Designing a Nanobody Against Aspartate 1-Decarboxylase

The target is bacterial aspartate 1-decarboxylase, the enzyme that converts aspartate to beta-alanine.

Target sequence: MQEIMLKSKIHMAKVTDKSINYMGSIGIDTELLEKAGMKPYELVLVADVNNGQRFVTYIIPEEKGSKKIVINGAAARLVEQGDRVIIMAFGMYDSNEYKGPKVIIMNEKNEIVEIKQEGV

Starting nanobody: QVQLVESGGGMVQPGGSLRLSCAASGFTFEDVAMSWVRRAPGKGPEWVSTILVLGTNIYYADSVKGRFTISRDNAKNTLYLQMNSLKPEDTALYYCARKLGTEVKTAEYDYWGQGTQVTVSS

Computed backbone of the complex, before any changes:
């Protein structure tokens, strides 16, 4: 039986900008995407730590090294610039294949301070 | 077992240069932030510099900005500190440390090396 399991999590990223008039998406610095094992157009669940909102969207790439986290489209109504968010990507696994998620720990400047591989 | 081994210390005259190295083993070096911390005689630890997971994210104490350069070579599991324009005030035991937490300047480290002595005197 396959199960949907947490593949990767970007923990406490800071929203740098938002645009209600752009196509719905989350823009993420390409360098962060590479370290997190996330890809353009991948589905993610985003949880806003500051207000408790949650929404689902897809990734678009932002310039490598830019440190940008951009909330576009209708979801821009749910966040404010400067909010801290948890960005979660999921995968489909057979239960015996799953080895736990990769967790990317961020600081307030959207810099990676640690990468953890959580065990099951 | 986590191990951090510093080297490259020595005695130099004011204005001189030294390059410190720290060989790391027992953990995934490229996945953690690393710091240099120094302890002058009779004083507590003083944070010197931090380099984050992405080696382009770098911080320095005000007292060393422009004179010291931190770098990391993830392929060799080695942390470096290039120290130029050394002053007597830089005399200290220099430690390589594995950083904890998200605050760059806080003294939150879980593993330390033995240190390498740097002495700057005429």
């Amino acid at each position: 039986m396959q199960e949907i399991m947490l593949k990767s999590k970007i923990h406490m990223a800071k929203v740098t900008d938002k645009s209600i008039n752009y196509m719905g998406s989350i823009g993420i610095d390409t360098e962060l995407l590479e370290k997190a094992g996330m890809k353009p157009y991948e589905l993610v669940l985003v949880a806003d730590v500051n207000n408790g909102q949650r929404f689902v969207t897809y990734i678009i790439p932002e310039e490598k090294g830019s440190k940008k986290i951009v909330i576009n489209g209708a979801a821009a109504r749910l966040v404010e610039q400067g909010d801290r968010v948890i960005i979660m990507a999921f995968g489909m696994y057979d239960s015996n294949e799953y080895k736990g998620p990769k967790v990317i720990i961020m600081n307030e400047k959207n810099e990676i301070v640690e990468i953890k591989q959580e065990g099951v | 077992q986590v191990q951090l081994v510093e080297s490259g210390g020595g005695m130099v005259q004011p204005g001189g240069s030294l390059r410190l190295s720290c060989a790391a083993s027992g953990f995934t070096f490229e996945d953690v932030a690393m710091s240099w911390v120094r302890r002058a005689p009779g004083k507590g630890p003083e944070w010197v510099s931090t380099i984050l997971v992405l080696g382009t994210n770098i911080y320095y104490a005000d007292s060393v900005k422009g004179r010291f350069t931190i770098s990391r070579d993830n392929a060799k599991n080695t942390l470096y500190l290039q120290m130029n324009s050394l002053k007597p005030e830089d005399t200290a035991l220099y430690y390589c440390a594995r950083k904890l937490g998200t605050e760059v300047k806080t003294a939150e480290y879980d593993y330390w090396g033995q240190g390498t002595q740097v002495t700057v005197s005429s």

The site centers on the target's Ile112 and the strand that follows it, Val113, Glu114 and Ile115. Around these lie Glu31 and Lys35 in a helix, and Lys67, Asn107 and Glu111 in loops. Numbering runs sequentially along each chain, not by an antibody scheme.

All structures and effects described here are computed predictions, unverified by experiment. Each mutant in this ranked series is made from the current lead, initially the starting nanobody, and compared with it.

Problem: What happens with isoleucine in place of Val53 and asparagine in place of Leu54, in the binder's CDR2? Val53 forms a backbone hydrogen bond with target Ile112 and lies against Ile112 through Ile115. Leu54 rests on target Glu31, Lys35 and Ile112.

Solution: The mutant is predicted to bind far worse, with no reliable pose. Isoleucine may crowd the strand, or polar asparagine may give up hydrophobic contact.

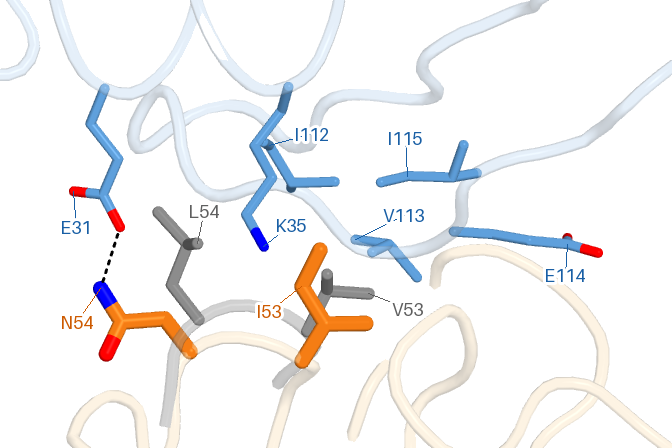
Isoleucine in place of Val53 and asparagine in place of Leu54, old side chains gray and new orange, with target Glu31, Lys35 and Ile112 through Ile115 in blue. These views use one predicted model apiece and draw its polar contacts as dashes; the discussion ignores those that don't recur across predictions.

Problem: What about leucine in place of Asp31 in CDR1, with serine in place of Thr102 in CDR3? Asp31 touches target Ile115 and shares a backbone hydrogen bond with it, while Thr102 meets target Asn107.

Solution: The result is a large predicted loss, and the binder's placement becomes uncertain. Leucine might seem a natural partner for isoleucine, but either edit could be responsible.

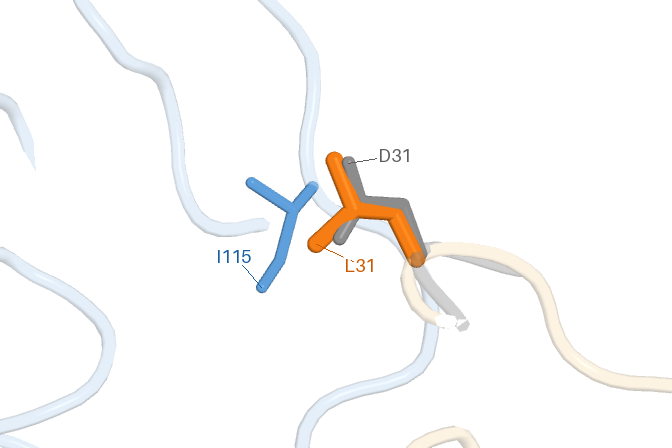
Leucine in place of Asp31, overlaid on the earlier pose beside target Ile115.

Problem: How does aspartate in place of Asn57 fare? This CDR2 asparagine leans on target Glu111.

Solution: It is expected to reduce affinity sharply, and no dependable pose emerges. An acid beside target Glu111 may be costly, at least with the rest of the binder as it stands.

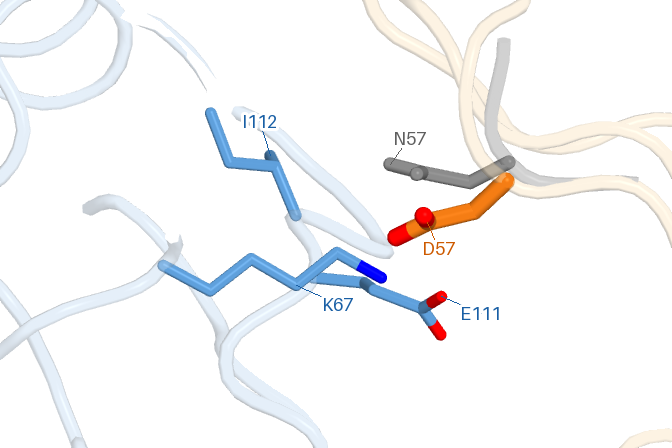
Aspartate in place of Asn57, overlaid on the earlier pose near target Lys67, Glu111 and Ile112.

Problem: What follows from aspartate in place of Thr56 and serine in place of Asn57? Thr56 has no lasting target contact, while Asn57 touches target Glu111.

Solution: The pair is computed to be strongly unfavorable, leaving the pose unresolved. Serine may be too short to keep the contact, or the added acid may disturb CDR2.

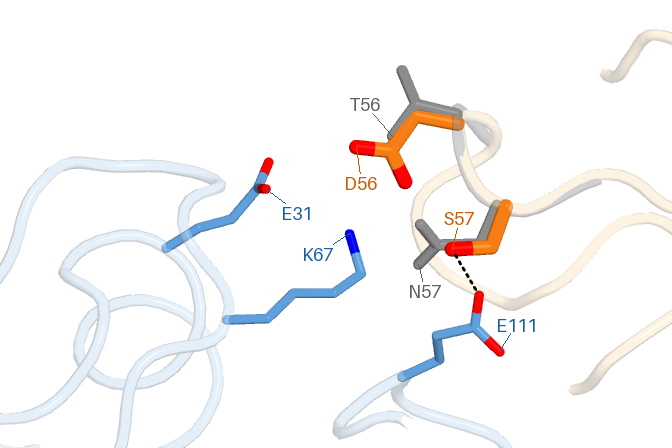
Aspartate in place of Thr56 and serine in place of Asn57, with target Glu31, Lys67 and Glu111.

Problem: What does tryptophan in place of Asp31 do, where the binder pairs with target Ile115?

Solution: This mutant is predicted to bind much worse and cannot be placed reliably. A bulky ring plausibly hinders the close approach that backbone pairing needs.

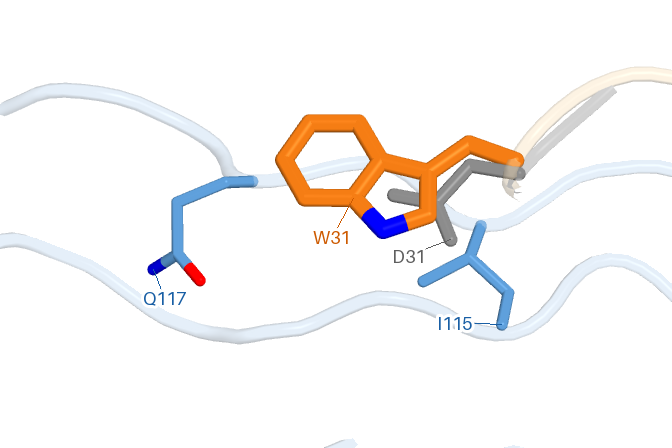
Tryptophan in place of Asp31, overlaid on the earlier pose near target Ile115 and Gln117.

Problem: What about phenylalanine in place of Tyr59 and aspartate in place of Gly101? Tyr59, in CDR2, lies against target Glu111 and hydrogen-bonds to it. Gly101, in CDR3, grazes target Val113.

Solution: A large predicted loss follows, without a trustworthy pose. Phenylalanine lacks the hydrogen-bonding hydroxyl, and aspartate adds bulk and charge near a hydrophobic residue. Either could matter.

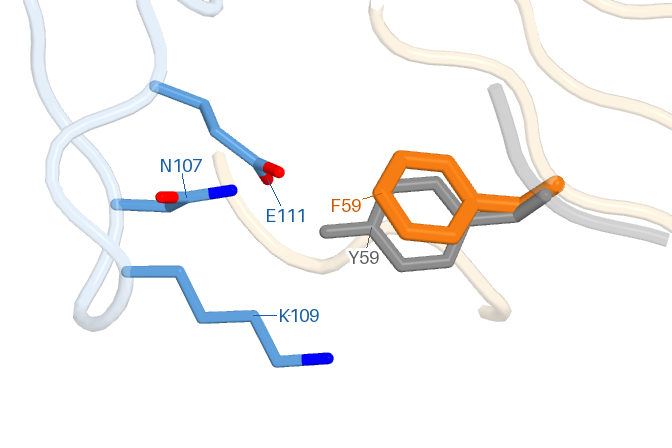
Phenylalanine in place of Tyr59, with target Asn107, Lys109 and Glu111.

Problem: What happens with aspartate in place of Asn57 together with serine in place of Leu100? Asn57 touches target Glu111, while Leu100, in CDR3, has no persistent target contact.

Solution: The mutant is predicted to bind better, and both edits enter the current lead. Binder Asp57 forms a salt bridge with target Lys67 while still touching the like-charged Glu111. Ser100 gains no steady contact, and Thr102 leaves target Asn107. Since Asp57 alone fares badly, Ser100 makes the difference in this pairing, perhaps by reshaping CDR3, though the contacts do not show how.

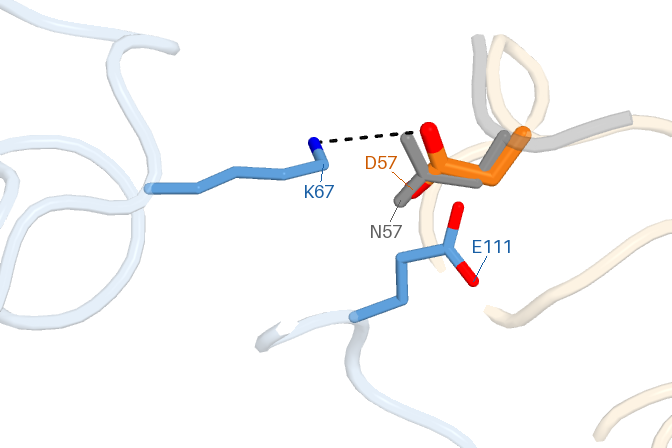
Aspartate in place of Asn57, with target Lys67 and Glu111.

Problem: How do lysine in place of Asp57 and glutamate in place of Tyr59 fare? Asp57 bridges to target Lys67, and both old residues touch target Glu111.

Solution: They are expected to reduce affinity greatly, and the pose is uncertain. Lysine may repel target Lys67, while glutamate may trade a hydrogen bond to Glu111 for repulsion.

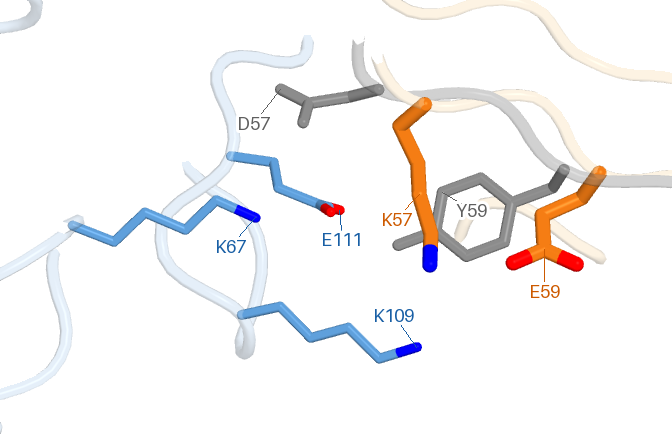
Lysine in place of Asp57 and glutamate in place of Tyr59, with target Lys67, Lys109 and Glu111.

Problem: What does proline in place of Gly55 do? This CDR2 glycine makes no regular contact with the target.

Solution: It brings a predicted gain and joins the current lead. Pro55 also stays off the target, and binder Glu103 no longer sits near the like-charged target Glu108. Proline restricts the backbone, so it may steady the loop carrying Val53 and Leu54.

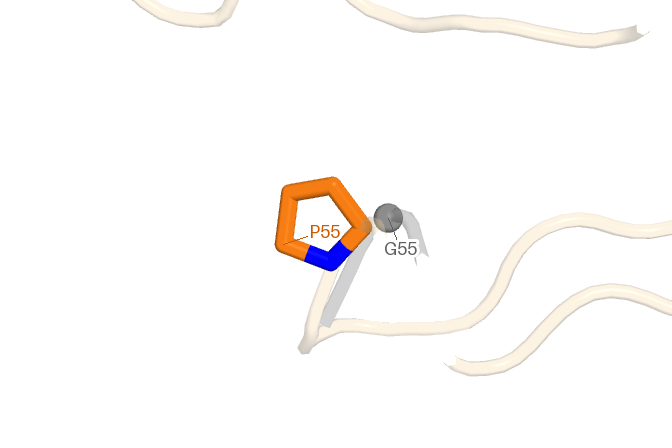
Proline in place of Gly55, with no target residue near enough to draw.

Problem: What about glutamate in place of Leu52, a CDR2 residue that starts out against target Glu111 and Val113?

Solution: The edit is computed to be highly unfavorable, with no credible pose. It probably replaces hydrophobic contact with a partly buried charge beside another acid.

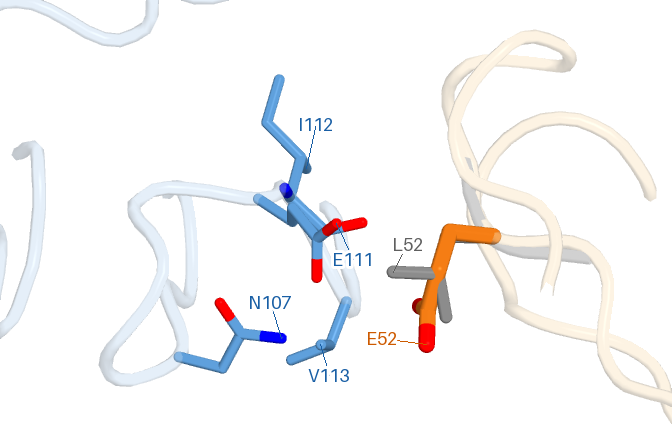
Glutamate in place of Leu52, overlaid on the earlier pose near target Asn107 and Glu111 through Val113.

Problem: What follows from tyrosine in place of Asp31 and serine in place of Asp57? The old residues pair with target Ile115 and Lys67, respectively.

Solution: The mutant is predicted to bind far worse, and its placement is unresolved. Serine cannot keep the salt bridge, and tyrosine may crowd the strand, as suspected for tryptophan.

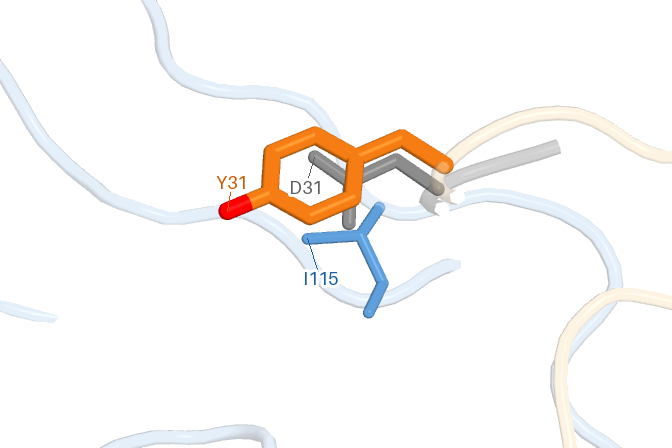
Tyrosine in place of Asp31, beside target Ile115.

Problem: How do tryptophan in place of Val53 and valine in place of Leu54 fare? Val53 lies along the target strand, and Leu54 reaches the target helix.

Solution: The predicted loss is large, with no reliable structure to inspect. Tryptophan may be too big for the strand contact, or valine too short to reach the helix.

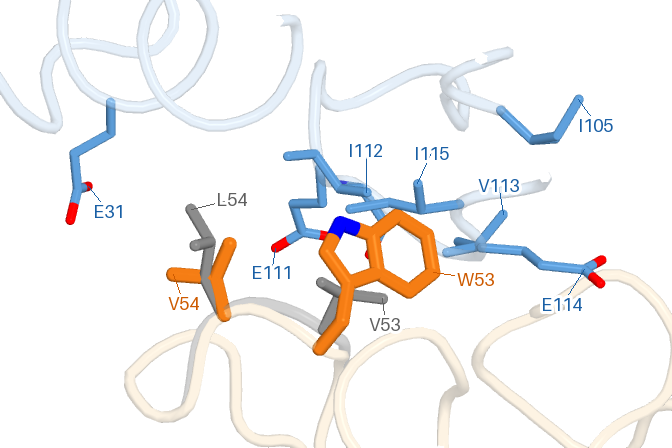
Tryptophan in place of Val53 and valine in place of Leu54, overlaid on the earlier pose near target Glu31, Ile105 and Glu111 through Ile115.

Problem: What happens with proline in place of Val104 and leucine in place of Ala107, both in the binder's CDR3? Val104 brushes target Asn107, while Ala107 has no lasting target contact.

Solution: The pair is expected to enhance affinity and passes into the current lead. Pro104 lightly touches target Asn107 and Glu111, and binder Leu107 gains no steady contact. Such faint contacts explain little, though either edit might stabilize the loop.

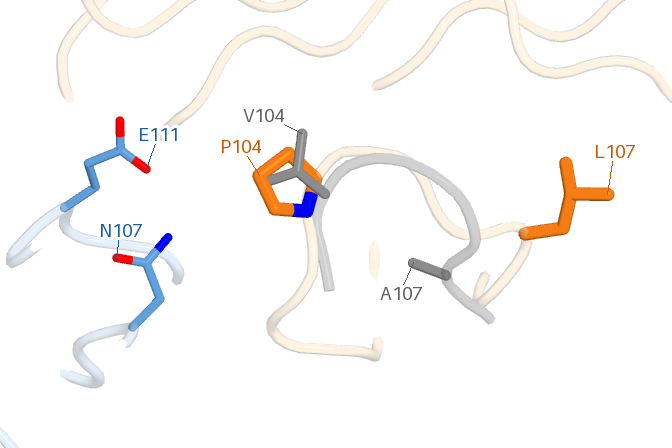
Proline in place of Val104 and leucine in place of Ala107, with target Asn107 and Glu111.

Problem: What about phenylalanine in place of Val53 and glutamate in place of Tyr59? Val53 contacts target Ile112 through Ile115, and Tyr59 hydrogen-bonds to target Glu111.

Solution: This is computed to be very unfavorable, and no convincing pose remains. Crowding at the strand and repulsion from target Glu111 are both plausible.

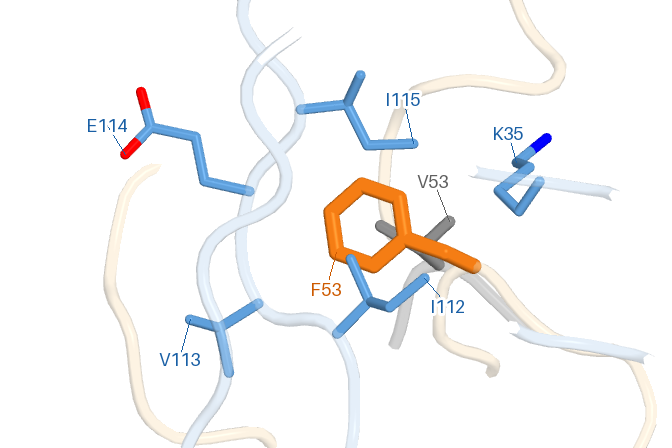
Phenylalanine in place of Val53, with target Lys35 and Ile112 through Ile115.

Problem: What do lysine in place of Thr102 and tyrosine in place of Glu103 do? In the current lead, Thr102 rests on target Val113, and Glu103 has no steady partner on the target.

Solution: The mutant is predicted to bind worse. Lys102 only skims target Asn107 and Val113, Tyr103 grazes target Glu108, and binder Val53 loses its contact with Val113. Looser packing around that target valine is a likely cause.

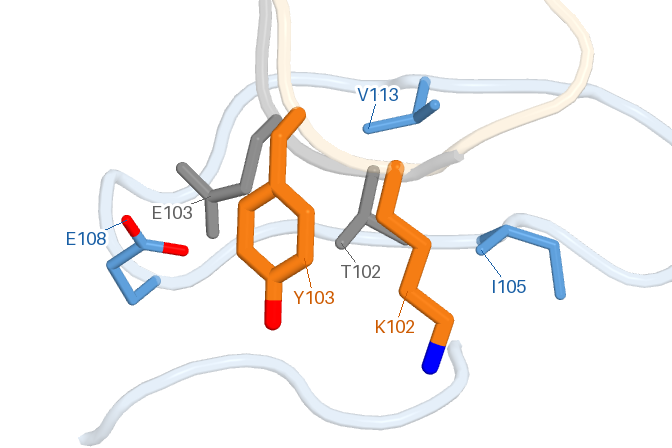
Lysine in place of Thr102 and tyrosine in place of Glu103, with target Ile105, Glu108 and Val113.

The best design overall carries Pro55, Asp57, Ser100, Pro104 and Leu107. It is predicted to bind far better than the start, with a confidently modelled interface.

Final sequence: QVQLVESGGGMVQPGGSLRLSCAASGFTFEDVAMSWVRRAPGKGPEWVSTILVLPTDIYYADSVKGRFTISRDNAKNTLYLQMNSLKPEDTALYYCARKSGTEPKTLEYDYWGQGTQVTVSS

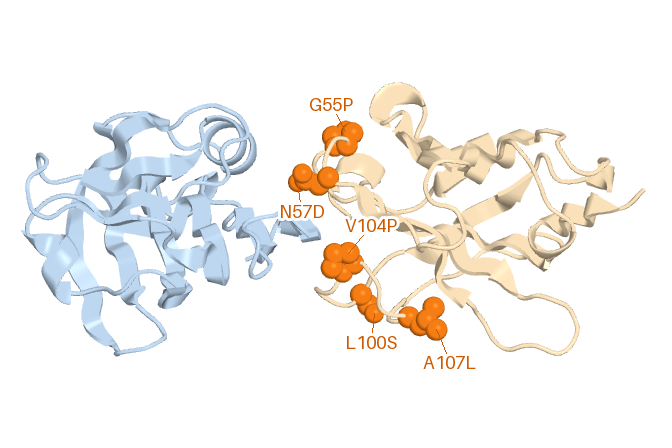
The whole final complex, with the target pale blue, the binder pale orange and side chains that differ from the start as orange spheres.

What, then, does this target want? The predictions favor a binder whose Asp31, Ala33 and Val53 make backbone hydrogen bonds with target Ile115, Val113 and Ile112, respectively. They favor compact side chains at binder positions 31 and 53, hydrophobic leucines at 52 and 54, a tyrosine at 59 to bond with target Glu111, and threonine at 102 against target Val113. Binder Asp57 suits target Lys67, but is favored here only alongside Ser100. Away from the main contacts, Pro55 and the pairing of Pro104 with Leu107 may help by shaping the binder's loops.

The predictions argue against bulk at binder positions 31 and 53, acids at 52 and 59, and lysine or serine at 57. Of these warnings, only tryptophan at 31 and glutamate at 52 rest on single edits, so the others are less certain.